Student: The target is the D2-like protein from Diorhabda: MFLKTLAFGCYKAIIFLSRHVSWSEKGLVPDILEKPPPNVLKVKYPRATVKDGAIIPARYTKLAPKVIWDVDKKGTHYSLVMTDIDAPSRQKPFLREWHHWLVVNIPDNHFEKGDTLTEYIGAGPPKGTGLHRFVFLLLKQPNSISFPSYRISKTHYKGRPKFQTQTFIKKHNMEIYAGTFFEAEYDEFVDEVHKQIRLAEYLDLTKSQTF

The starting nanobody, numbered sequentially rather than by an antibody scheme, is: QVQLQESGGGLVQAGGSLRLSCAASGGDVFPFLLAWFRQAPGKAREFAAGIWVFGGTVDYEDSVKGRFTISRDNAKNTMYLQMNSLKPEDTAVYYCAARVFEDGPGPILSTEEAYWGKGTQVTVSS

Computed backbone of the complex, before any changes:
């Protein structure tokens, strides 16, 4: 009993230190977080599994991934946010954070029952901007929360740039429960995503005009 | 409050050139989309050209592609439309439009306001 408890504590410390090295080497600590998320978030695309700092082809992120975690305690609600912290580039990230996905009020680990406030868009690093860091954070909510009815569709750019994850956490009294990240750079999939967003924005401007 | 001001319109003969300017002023202006629209007499306002700040991608309506060039000068906070080989069909009021980032009520409700200039007349004579 006592030896098992001690060995378990050492194992947790080794895992924590390994994650701190990965998140520090890629500059997420202290850039966006003071410390790595306490738990690993399992994120699986059909052709790739996200591990801290893995490089994943943007084309493998076309569809939303499966997201898996262990519930802290029964009856807990969670929020998931996915952001690009290097938008439009790591050197000049003036659109940080560009949020790709926001799902709130997820009861326990029943992701499908969550409320999608921002529909998923895959990784879209612009040509010539190098690797971008895409961060998944799972946030533990204090309770179910009433959010405004505003929603961002999968073809819409409006509302995605300059998302302030820490302000969102603080405003809703959430805590970071789990997370992971990957890196991706431009490939041909990005051109199709960007074209759809541009066409939607021009259409929105056309519809907003008074003649 | 963001304001857009077009200039450079006027009367020009067919085959000639004009350069339109769109200057942005007022408050902290951080555009992510800049565009030119035009409205010929008796017609709806239509998209002509656009430029995306991130990546610098440009888009043109088919009828102006190869003749018009959109560009931007970040230092002057000004967008340009170089119009070459002008035709009588290019006669229109030209409007600049921008979507800019402004402070919103919170992170998820950040607003991207759409702003329009008052327009500048371009008349192409035969």
């Amino acid at each position: 009993m006592f030896l098992k408890t001690l060995a378990f504590g050492c194992y947790k410390a080794i895992i924590f230190l390994s994650r701190h090295v990965s998140w520090s080497e890629k500059g997420l600590v202290p850039d966006i977080l003071e410390k790595p998320p306490p738990n690993v978030l399992k994120v699986k695309y059909p052709r790739a599994t996200v591990k801290d700092g893995a490089i994943i082809p943007a084309r493998y992120t076309k569809l939303a991934p499966k997201v898996i975690w262990d519930v802290d305690k029964k009856g807990t609600h969670y929020s998931l946010v996915m952001t690009d912290i290097d938008a439009p580039s790591r050197q000049k990230p003036f659109l940080r954070e560009w949020h790709h996905w926001l799902v709130v009020n997820i009861p326990d680990n029943h992701f499908e029952k969550g409320d999608t406030l921002t529909e998923y868009i895959g990784a879209g690093p612009p040509k010539g901007t190098g690797l971008h860091r895409f961060v998944f954070l799972l946030l533990k909510q204090p309770n179910s929360i009433s959010f405004p009815s505003y929603r961002i569709s999968k073809t819409h750019y409006k509302g995605r740039p300059k998302f302030q994850t820490q302000t969102f956490i603080k405003k809703h009294n959430m805590e970071i429960y789990a997370g992971t990240f990957f890196e991706a750079e431009y490939d041909e999939f990005v051109d199709e995503v960007h074209k759809q967003i541009r066409l939607a924005e021009y259409l929105d401007l056309t519809k907003s005009q008074t003649f | 409050q963001v304001q857009l001001q077009e200039s450079g319109g006027g009367l020009v003969q067919a085959g000639g050139s004009l350069r339109l300017s769109c200057a942005a002023s007022g408050g902290d202006v951080f555009p992510f989309l800049l565009a030119w629209f035009r409205q010929a007499p008796g017609k709806a306002r239509e998209f002509a050209a656009g430029i995306w700040v991130f990546g610098g991608t440009v888009d043109y309506e088919d009828s102006v592609k190869g003749r018009f060039t959109i560009s931007r000068d970040n230092a002057k906070n000004t967008m340009y439309l170089q119009m070459n080989s002008l035709k009588p069909e290019d006669t229109a009021v030209y409007y600049c439009a921008a979507r800019v980032f402004e402070d919103g009520p919170g992170p998820i409700l950040s607003t991207e306001e759409a702003y329009w200039g008052k327009g500048t007349q371009v008349t192409v004579s035969s």

Tutor: Every structure and every effect on binding here is computed, not measured.

Student: Round one is p.Asp59Phe, in the binder's CDR2. What happens?

Tutor: Asp59 forms a salt bridge with target Arg198 and a hydrogen bond with Tyr202, both on one helix. With phenylalanine, predicted affinity falls. The variant has no reliable placement on the target, but its ring can supply neither bond, which probably explains the loss.

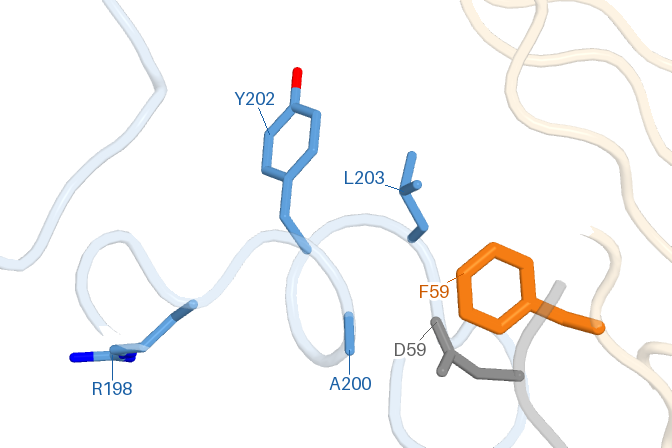
The p.Asp59Phe edit near target Arg198 and Tyr202, with the old side chain gray, the new one orange and target residues blue. Dashes in these pictures mark polar contacts in a single prediction; only those that persist from model to model count as bonds in the text.

Student: What about p.Phe32Asp/p.Thr57Leu/p.Leu109Val?

Tutor: Binder Phe32, in CDR1, rests against target Tyr157. Thr57, in CDR2, meets target Arg198, and Leu109, in CDR3, touches target Pro148 and Tyr150. Predicted affinity falls for the combination. Its pose is uncertain, and no single edit can be blamed, although both Asp32 and Val109 offer less hydrophobic surface than before.

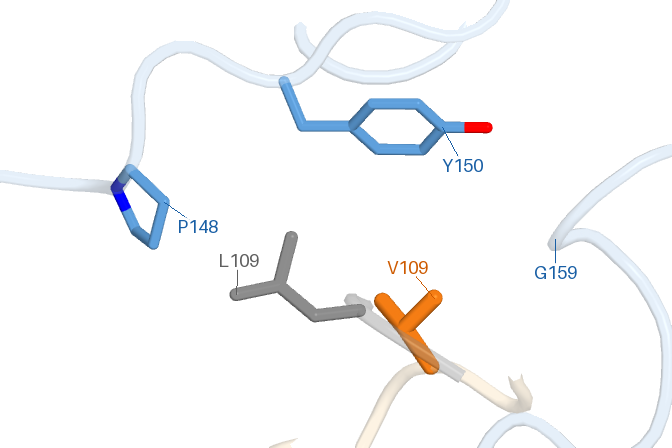
The p.Leu109Val edit near target Pro148, Tyr150 and Gly159.

Student: And p.Asp59Leu?

Tutor: This replaces the same partner of target Arg198 and Tyr202, and predicted affinity drops. No dependable pose emerges. Leucine is close to aspartate in shape, so the missing charge and hydrogen bonding look more important than bulk.

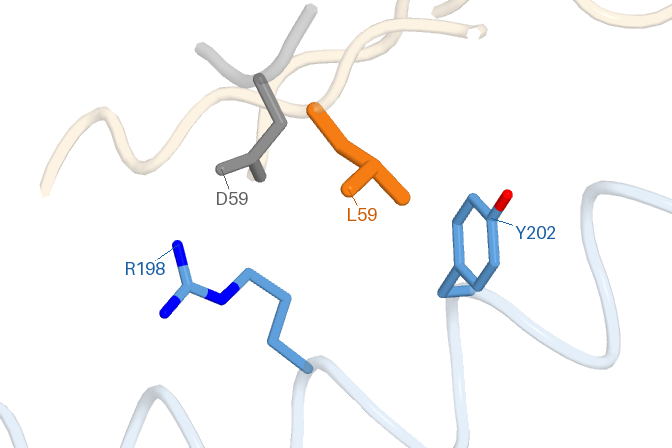
The p.Asp59Leu edit beside target Arg198 and Tyr202.

Student: How does p.Asp59Gly fare?

Tutor: It removes the side chain that bonds to target Arg198 and Tyr202. Predicted affinity falls, with the placement again unresolved. Aromatic, aliphatic and absent side chains all trail aspartate, suggesting that the carboxylate itself matters.

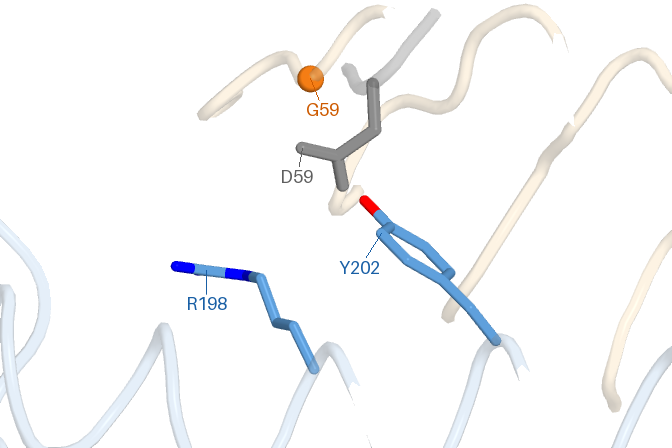
The p.Asp59Gly edit beside target Arg198 and Tyr202.

Student: What does p.Gly50Lys do?

Tutor: Binder Gly50, in CDR2, only grazes target Tyr202. Lysine lowers predicted affinity. Without a trustworthy pose I can only infer why: a long, positive side chain may crowd Tyr202 or be repelled by nearby target Arg198.

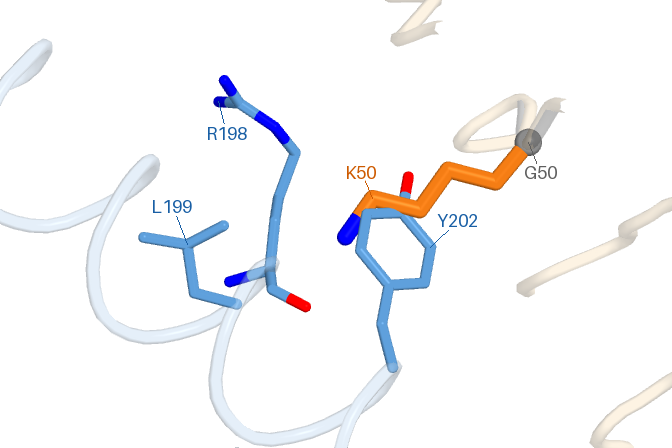
The p.Gly50Lys variant laid onto the earlier design's pose, near target Arg198, Leu199 and Tyr202.

Student: Next is p.Leu33Asn, in CDR1.

Tutor: Binder Leu33 lies against target Glu201 and Tyr202. Predicted affinity goes down, and the variant finds no settled position. Asparagine is similar in size but polar, so it may be a poor cover for the tyrosine ring.

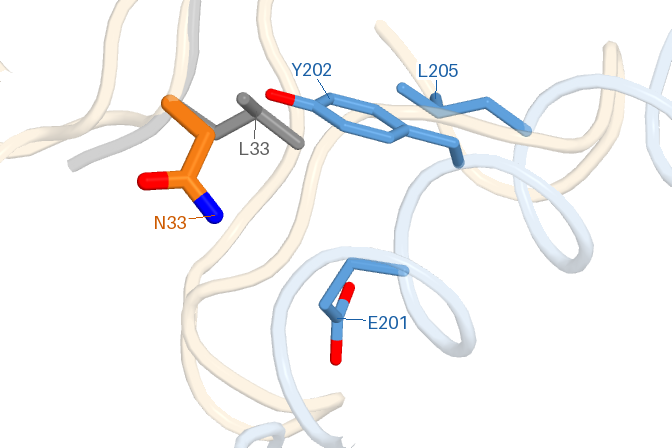
The p.Leu33Asn variant laid onto the earlier design's pose, near target Glu201, Tyr202 and Leu205.

Student: And p.Phe32Pro?

Tutor: Binder Phe32 sets its ring against target Tyr157. With proline, predicted affinity falls. The pose is unclear, but proline removes the aromatic contact and constrains the CDR1 backbone, and either could be costly.

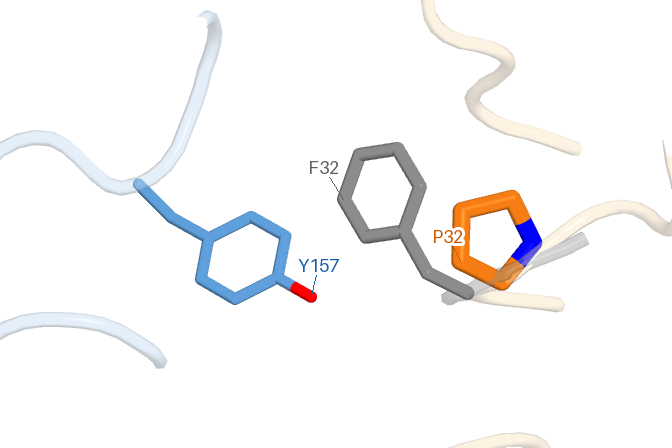
The p.Phe32Pro variant laid onto the earlier design's pose, near target Tyr157.

Student: What comes of p.Trp52Leu?

Tutor: Binder Trp52, in CDR2, reaches from target Tyr157, in a loop, to Ile197 and Arg198. The result is a fall in predicted affinity, so the starting design remains the current lead. The new contacts cannot be trusted, but leucine is plausibly too small to span that gap.

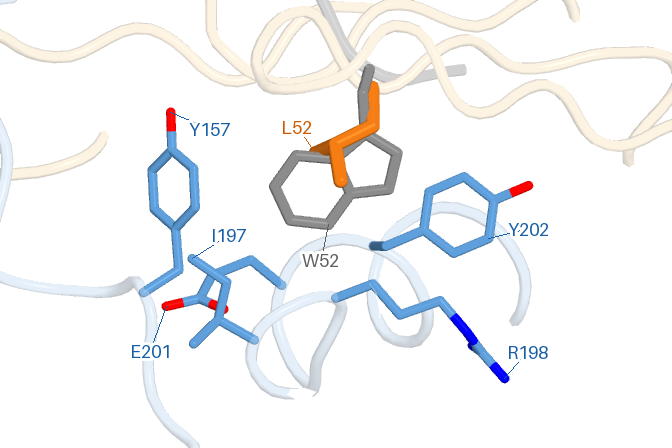
The p.Trp52Leu edit among target Tyr157, Ile197, Arg198, Glu201 and Tyr202.

Student: How about p.Ile108Tyr, in CDR3?

Tutor: Binder Ile108 touches target Leu102 and Leu117. Predicted affinity rises sharply, and this becomes the current lead. Tyr108 occupies a different patch, among target Phe163, Gln164, Thr167, Phe168, Lys171 and His172. Its backbone hydrogen-bonds to that of Gln164, and it also bonds to His172. A broad ring probably suits these aromatic neighbours better than a short, branched side chain does.

The surrounding binder residues adjust too. Leu109 gains target Phe163, Phe101 gains Tyr157, and Ser110 bonds to the backbone of Pro161, while Trp52 leaves Tyr157 and Pro107 leaves Gln164 and Phe168.

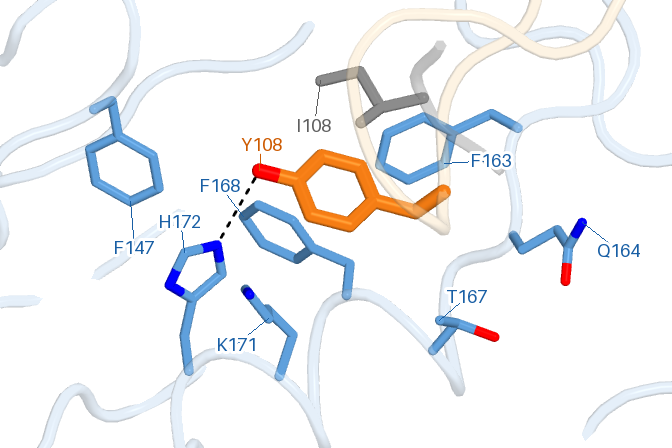
The p.Ile108Tyr edit, with the old binder laid onto the new pose, among target Phe163, Gln164, Thr167, Phe168, Lys171 and His172.

Student: What does p.Pro107Arg do to that design?

Tutor: Binder Pro107 now sits against target Thr167. Predicted affinity stays about level, so the edit is not kept. Arg107 merely brushes target Gln164 and Thr167, and a few contacts shift elsewhere, with binder Phe32 and Phe101 both losing Tyr157. The position seems peripheral enough to tolerate a very different side chain.

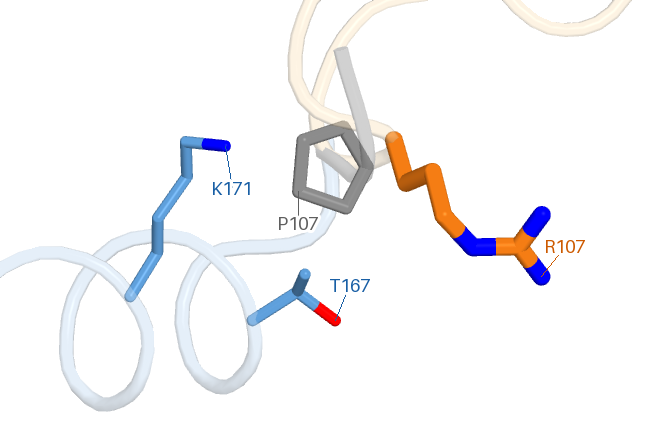
The p.Pro107Arg edit near target Thr167 and Lys171.

Student: And p.Phe30His/p.Phe101Tyr/p.Ser110Asp?

Tutor: In the current lead, Phe30 of CDR1 has no consistent partner. In CDR3, Phe101 touches target Leu95, Tyr157 and Pro161, and Ser110 bonds to the Pro161 backbone. Together the edits lower predicted affinity.

His30 stays unengaged, Tyr101 loses Tyr157, and Asp110 holds no lasting contact. Binder Tyr108 also slips from target Gln164 and Thr167. That loosening of CDR3 may outweigh the gains, which include a salt bridge from binder Asp103 to target Lys162, but I cannot assign it to one edit.

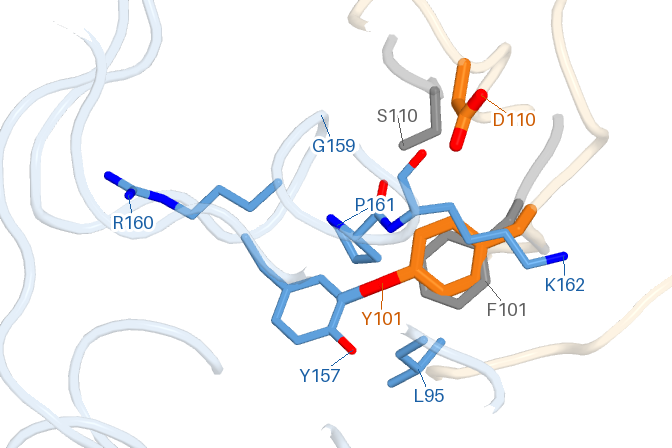
The p.Phe101Tyr/p.Ser110Asp edits near target Leu95, Tyr157, Pro161 and Lys162.

Student: What about p.Pro107Arg/p.Ser110Ala/p.Ala114Asp?

Tutor: These are all in CDR3. Pro107 meets target Thr167, Ser110 bonds to the Pro161 backbone, and Ala114 just skims target Leu205 and Ser208. Predicted affinity rises, and all three edits enter the current lead.

Arg107 and Ala110 touch the target only lightly, whereas Asp114 settles against Leu205 and hydrogen-bonds to Ser208. Binder Arg99 also draws against target Glu201, and Trp116 against Thr206. Asp114 is a plausible contributor, though this round alone cannot separate the edits.

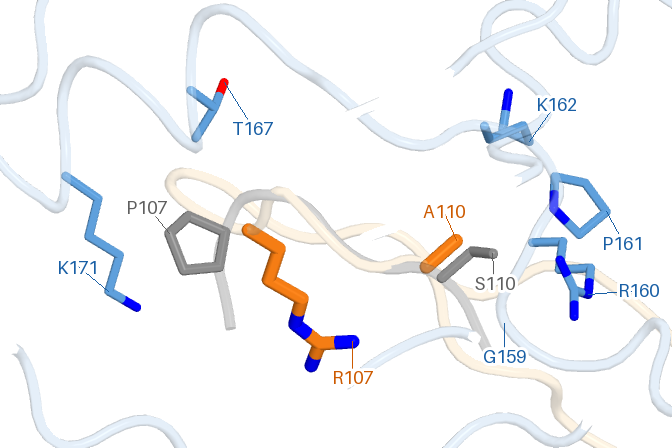
The p.Pro107Arg/p.Ser110Ala edits near target Pro161, Lys162, Thr167 and Lys171.

Student: Then what happens with p.Asp114Ala?

Tutor: It restores alanine where binder Asp114 contacts target Leu205 and Ser208. Predicted affinity falls, so aspartate stays. Alanine hardly reaches either residue, the Ser208 bond disappears, and the close contacts just gained by Arg99 and Trp116 go too. This isolates a contribution from Asp114, which probably steadies the base of CDR3 against the target.

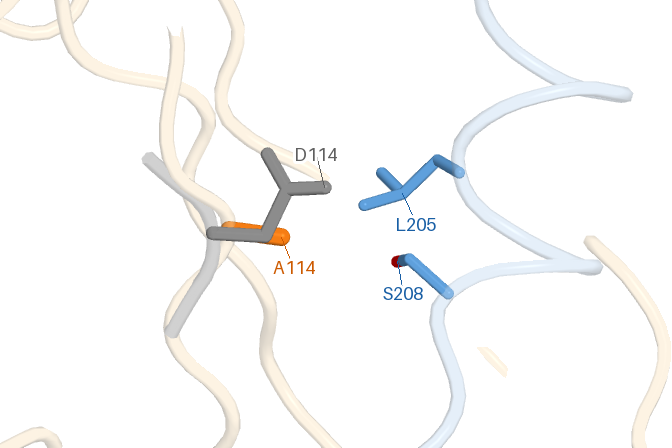
The p.Asp114Ala edit beside target Leu205 and Ser208.

Student: How does p.Arg107Lys/p.Tyr108Phe/p.Glu112Gln turn out?

Tutor: Binder Arg107 grazes target Gln164 and Thr167, and Tyr108 fills the patch around Phe163 and Phe168. Glu112 lies against target Lys158, close to the similarly charged Glu201. Predicted affinity is essentially unchanged, and the current lead stands.

Phe108 keeps the ring contacts and the backbone bond to Gln164. Lys107 makes a backbone hydrogen bond to Gln164, and Gln112 bonds to Glu201. The ring at 108 therefore seems more important than its hydroxyl, although the other edits could mask a small loss.

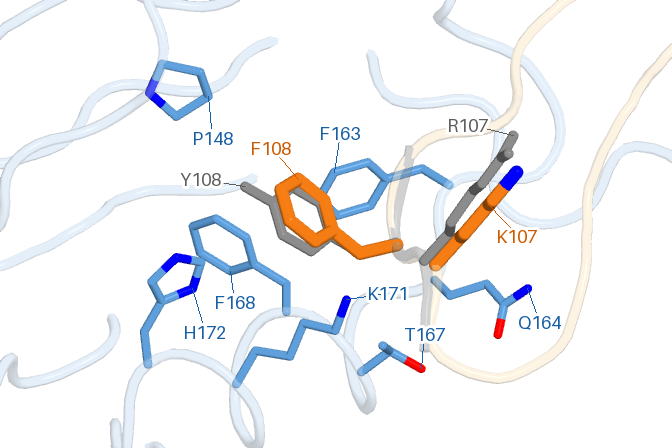
The p.Arg107Lys/p.Tyr108Phe edits near target Phe163, Gln164, Thr167, Phe168, Lys171 and His172.

Student: What does p.Phe32Tyr do?

Tutor: Binder Phe32 leans on target Tyr157. Adding the hydroxyl raises predicted affinity, and the edit joins the current lead. Tyr32 keeps Tyr157 and adds a hydrogen bond to target Glu201. Binder Glu112 also moves away from Glu201's negative charge and bonds to the backbone of target Gly159. Unlike proline or aspartate, tyrosine preserves the ring while reaching a polar partner, which likely explains the gain.

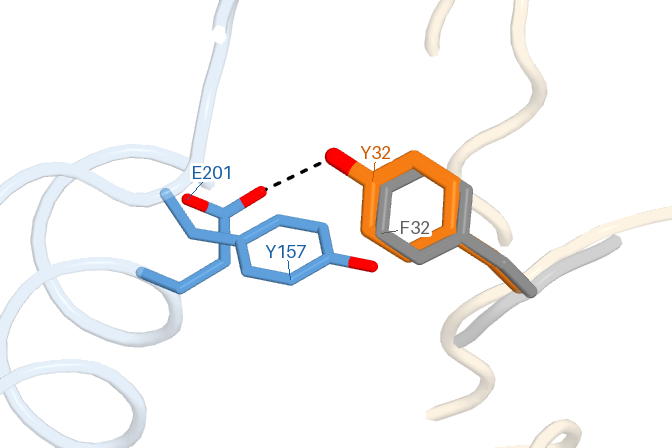
The p.Phe32Tyr edit beside target Tyr157 and Glu201.

Student: And p.Tyr108Gly?

Tutor: Binder Tyr108 contacts target Phe163, Gln164, Thr167, Phe168 and Lys171, with hydrogen bonds to His172 and the Gln164 backbone. Predicted affinity falls steeply. Glycine makes only faint contact with Phe163, Gln164 and Phe168, and even the backbone bond is gone. The ring apparently both fills the patch and holds the loop in position, and a flexible glycine does neither.

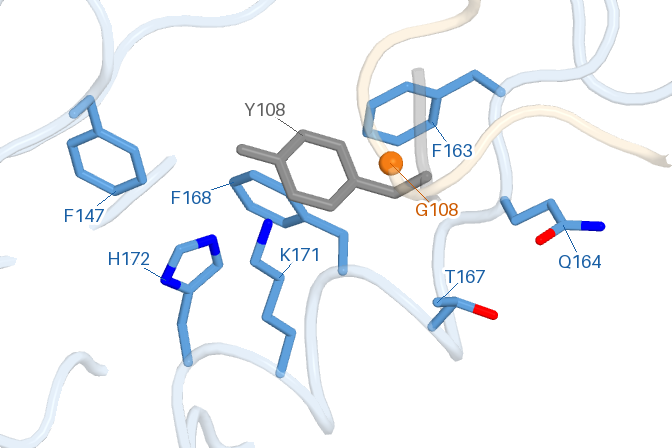
The p.Tyr108Gly edit among target Phe163, Gln164, Thr167, Phe168, Lys171 and His172.

Student: Which design comes out best overall?

Tutor: The one carrying p.Phe32Tyr/p.Pro107Arg/p.Ile108Tyr/p.Ser110Ala/p.Ala114Asp. Its predicted affinity is far above that of the start, and its interface is modelled with confidence.

Its sequence is: QVQLQESGGGLVQAGGSLRLSCAASGGDVFPYLLAWFRQAPGKAREFAAGIWVFGGTVDYEDSVKGRFTISRDNAKNTMYLQMNSLKPEDTAVYYCAARVFEDGPGRYLATEEDYWGKGTQVTVSS

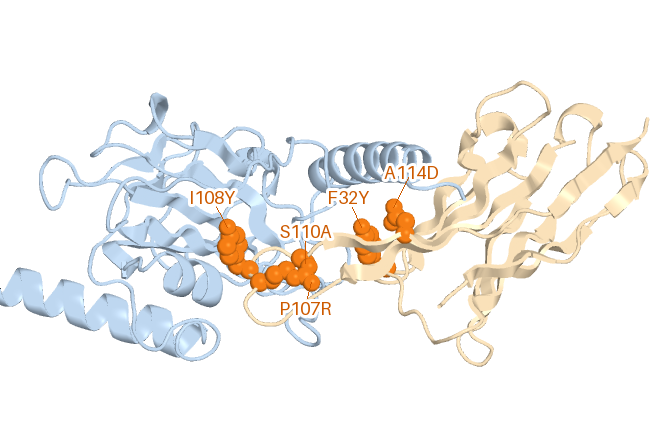
The whole final complex, with the target pale blue, the binder pale orange and side chains that differ from the start as orange spheres.

Student: So what does this target want from a binder?

Tutor: Above all, the predictions favor an aromatic ring at binder position 108, in the patch around target Phe163, Phe168 and His172. Tyrosine serves there, and phenylalanine appears tolerated.

Along the target helix bearing Arg198, Glu201, Tyr202 and Leu205, they favor hydrophobic cover with well-placed polar partners. Binder Asp59 pairs with Arg198 and Tyr202, Leu33 covers Tyr202 and Leu205, and Trp52 and Tyr32 link the helix to target Tyr157. Just past the helix, binder Asp114 bonds to Ser208. Binder Arg99 forms salt bridges with target Glu201 and Asp204, and framework Phe37, Phe47 and Trp116 add cover, though no edit tests these residues.

The predictions argue against hydrophobic residues or glycine at binder position 59, lysine at 50, asparagine at 33, proline at 32, and smaller side chains at 52, 108 or 114. Position 107 looks permissive, and the benefit of Ala110 on its own remains unknown.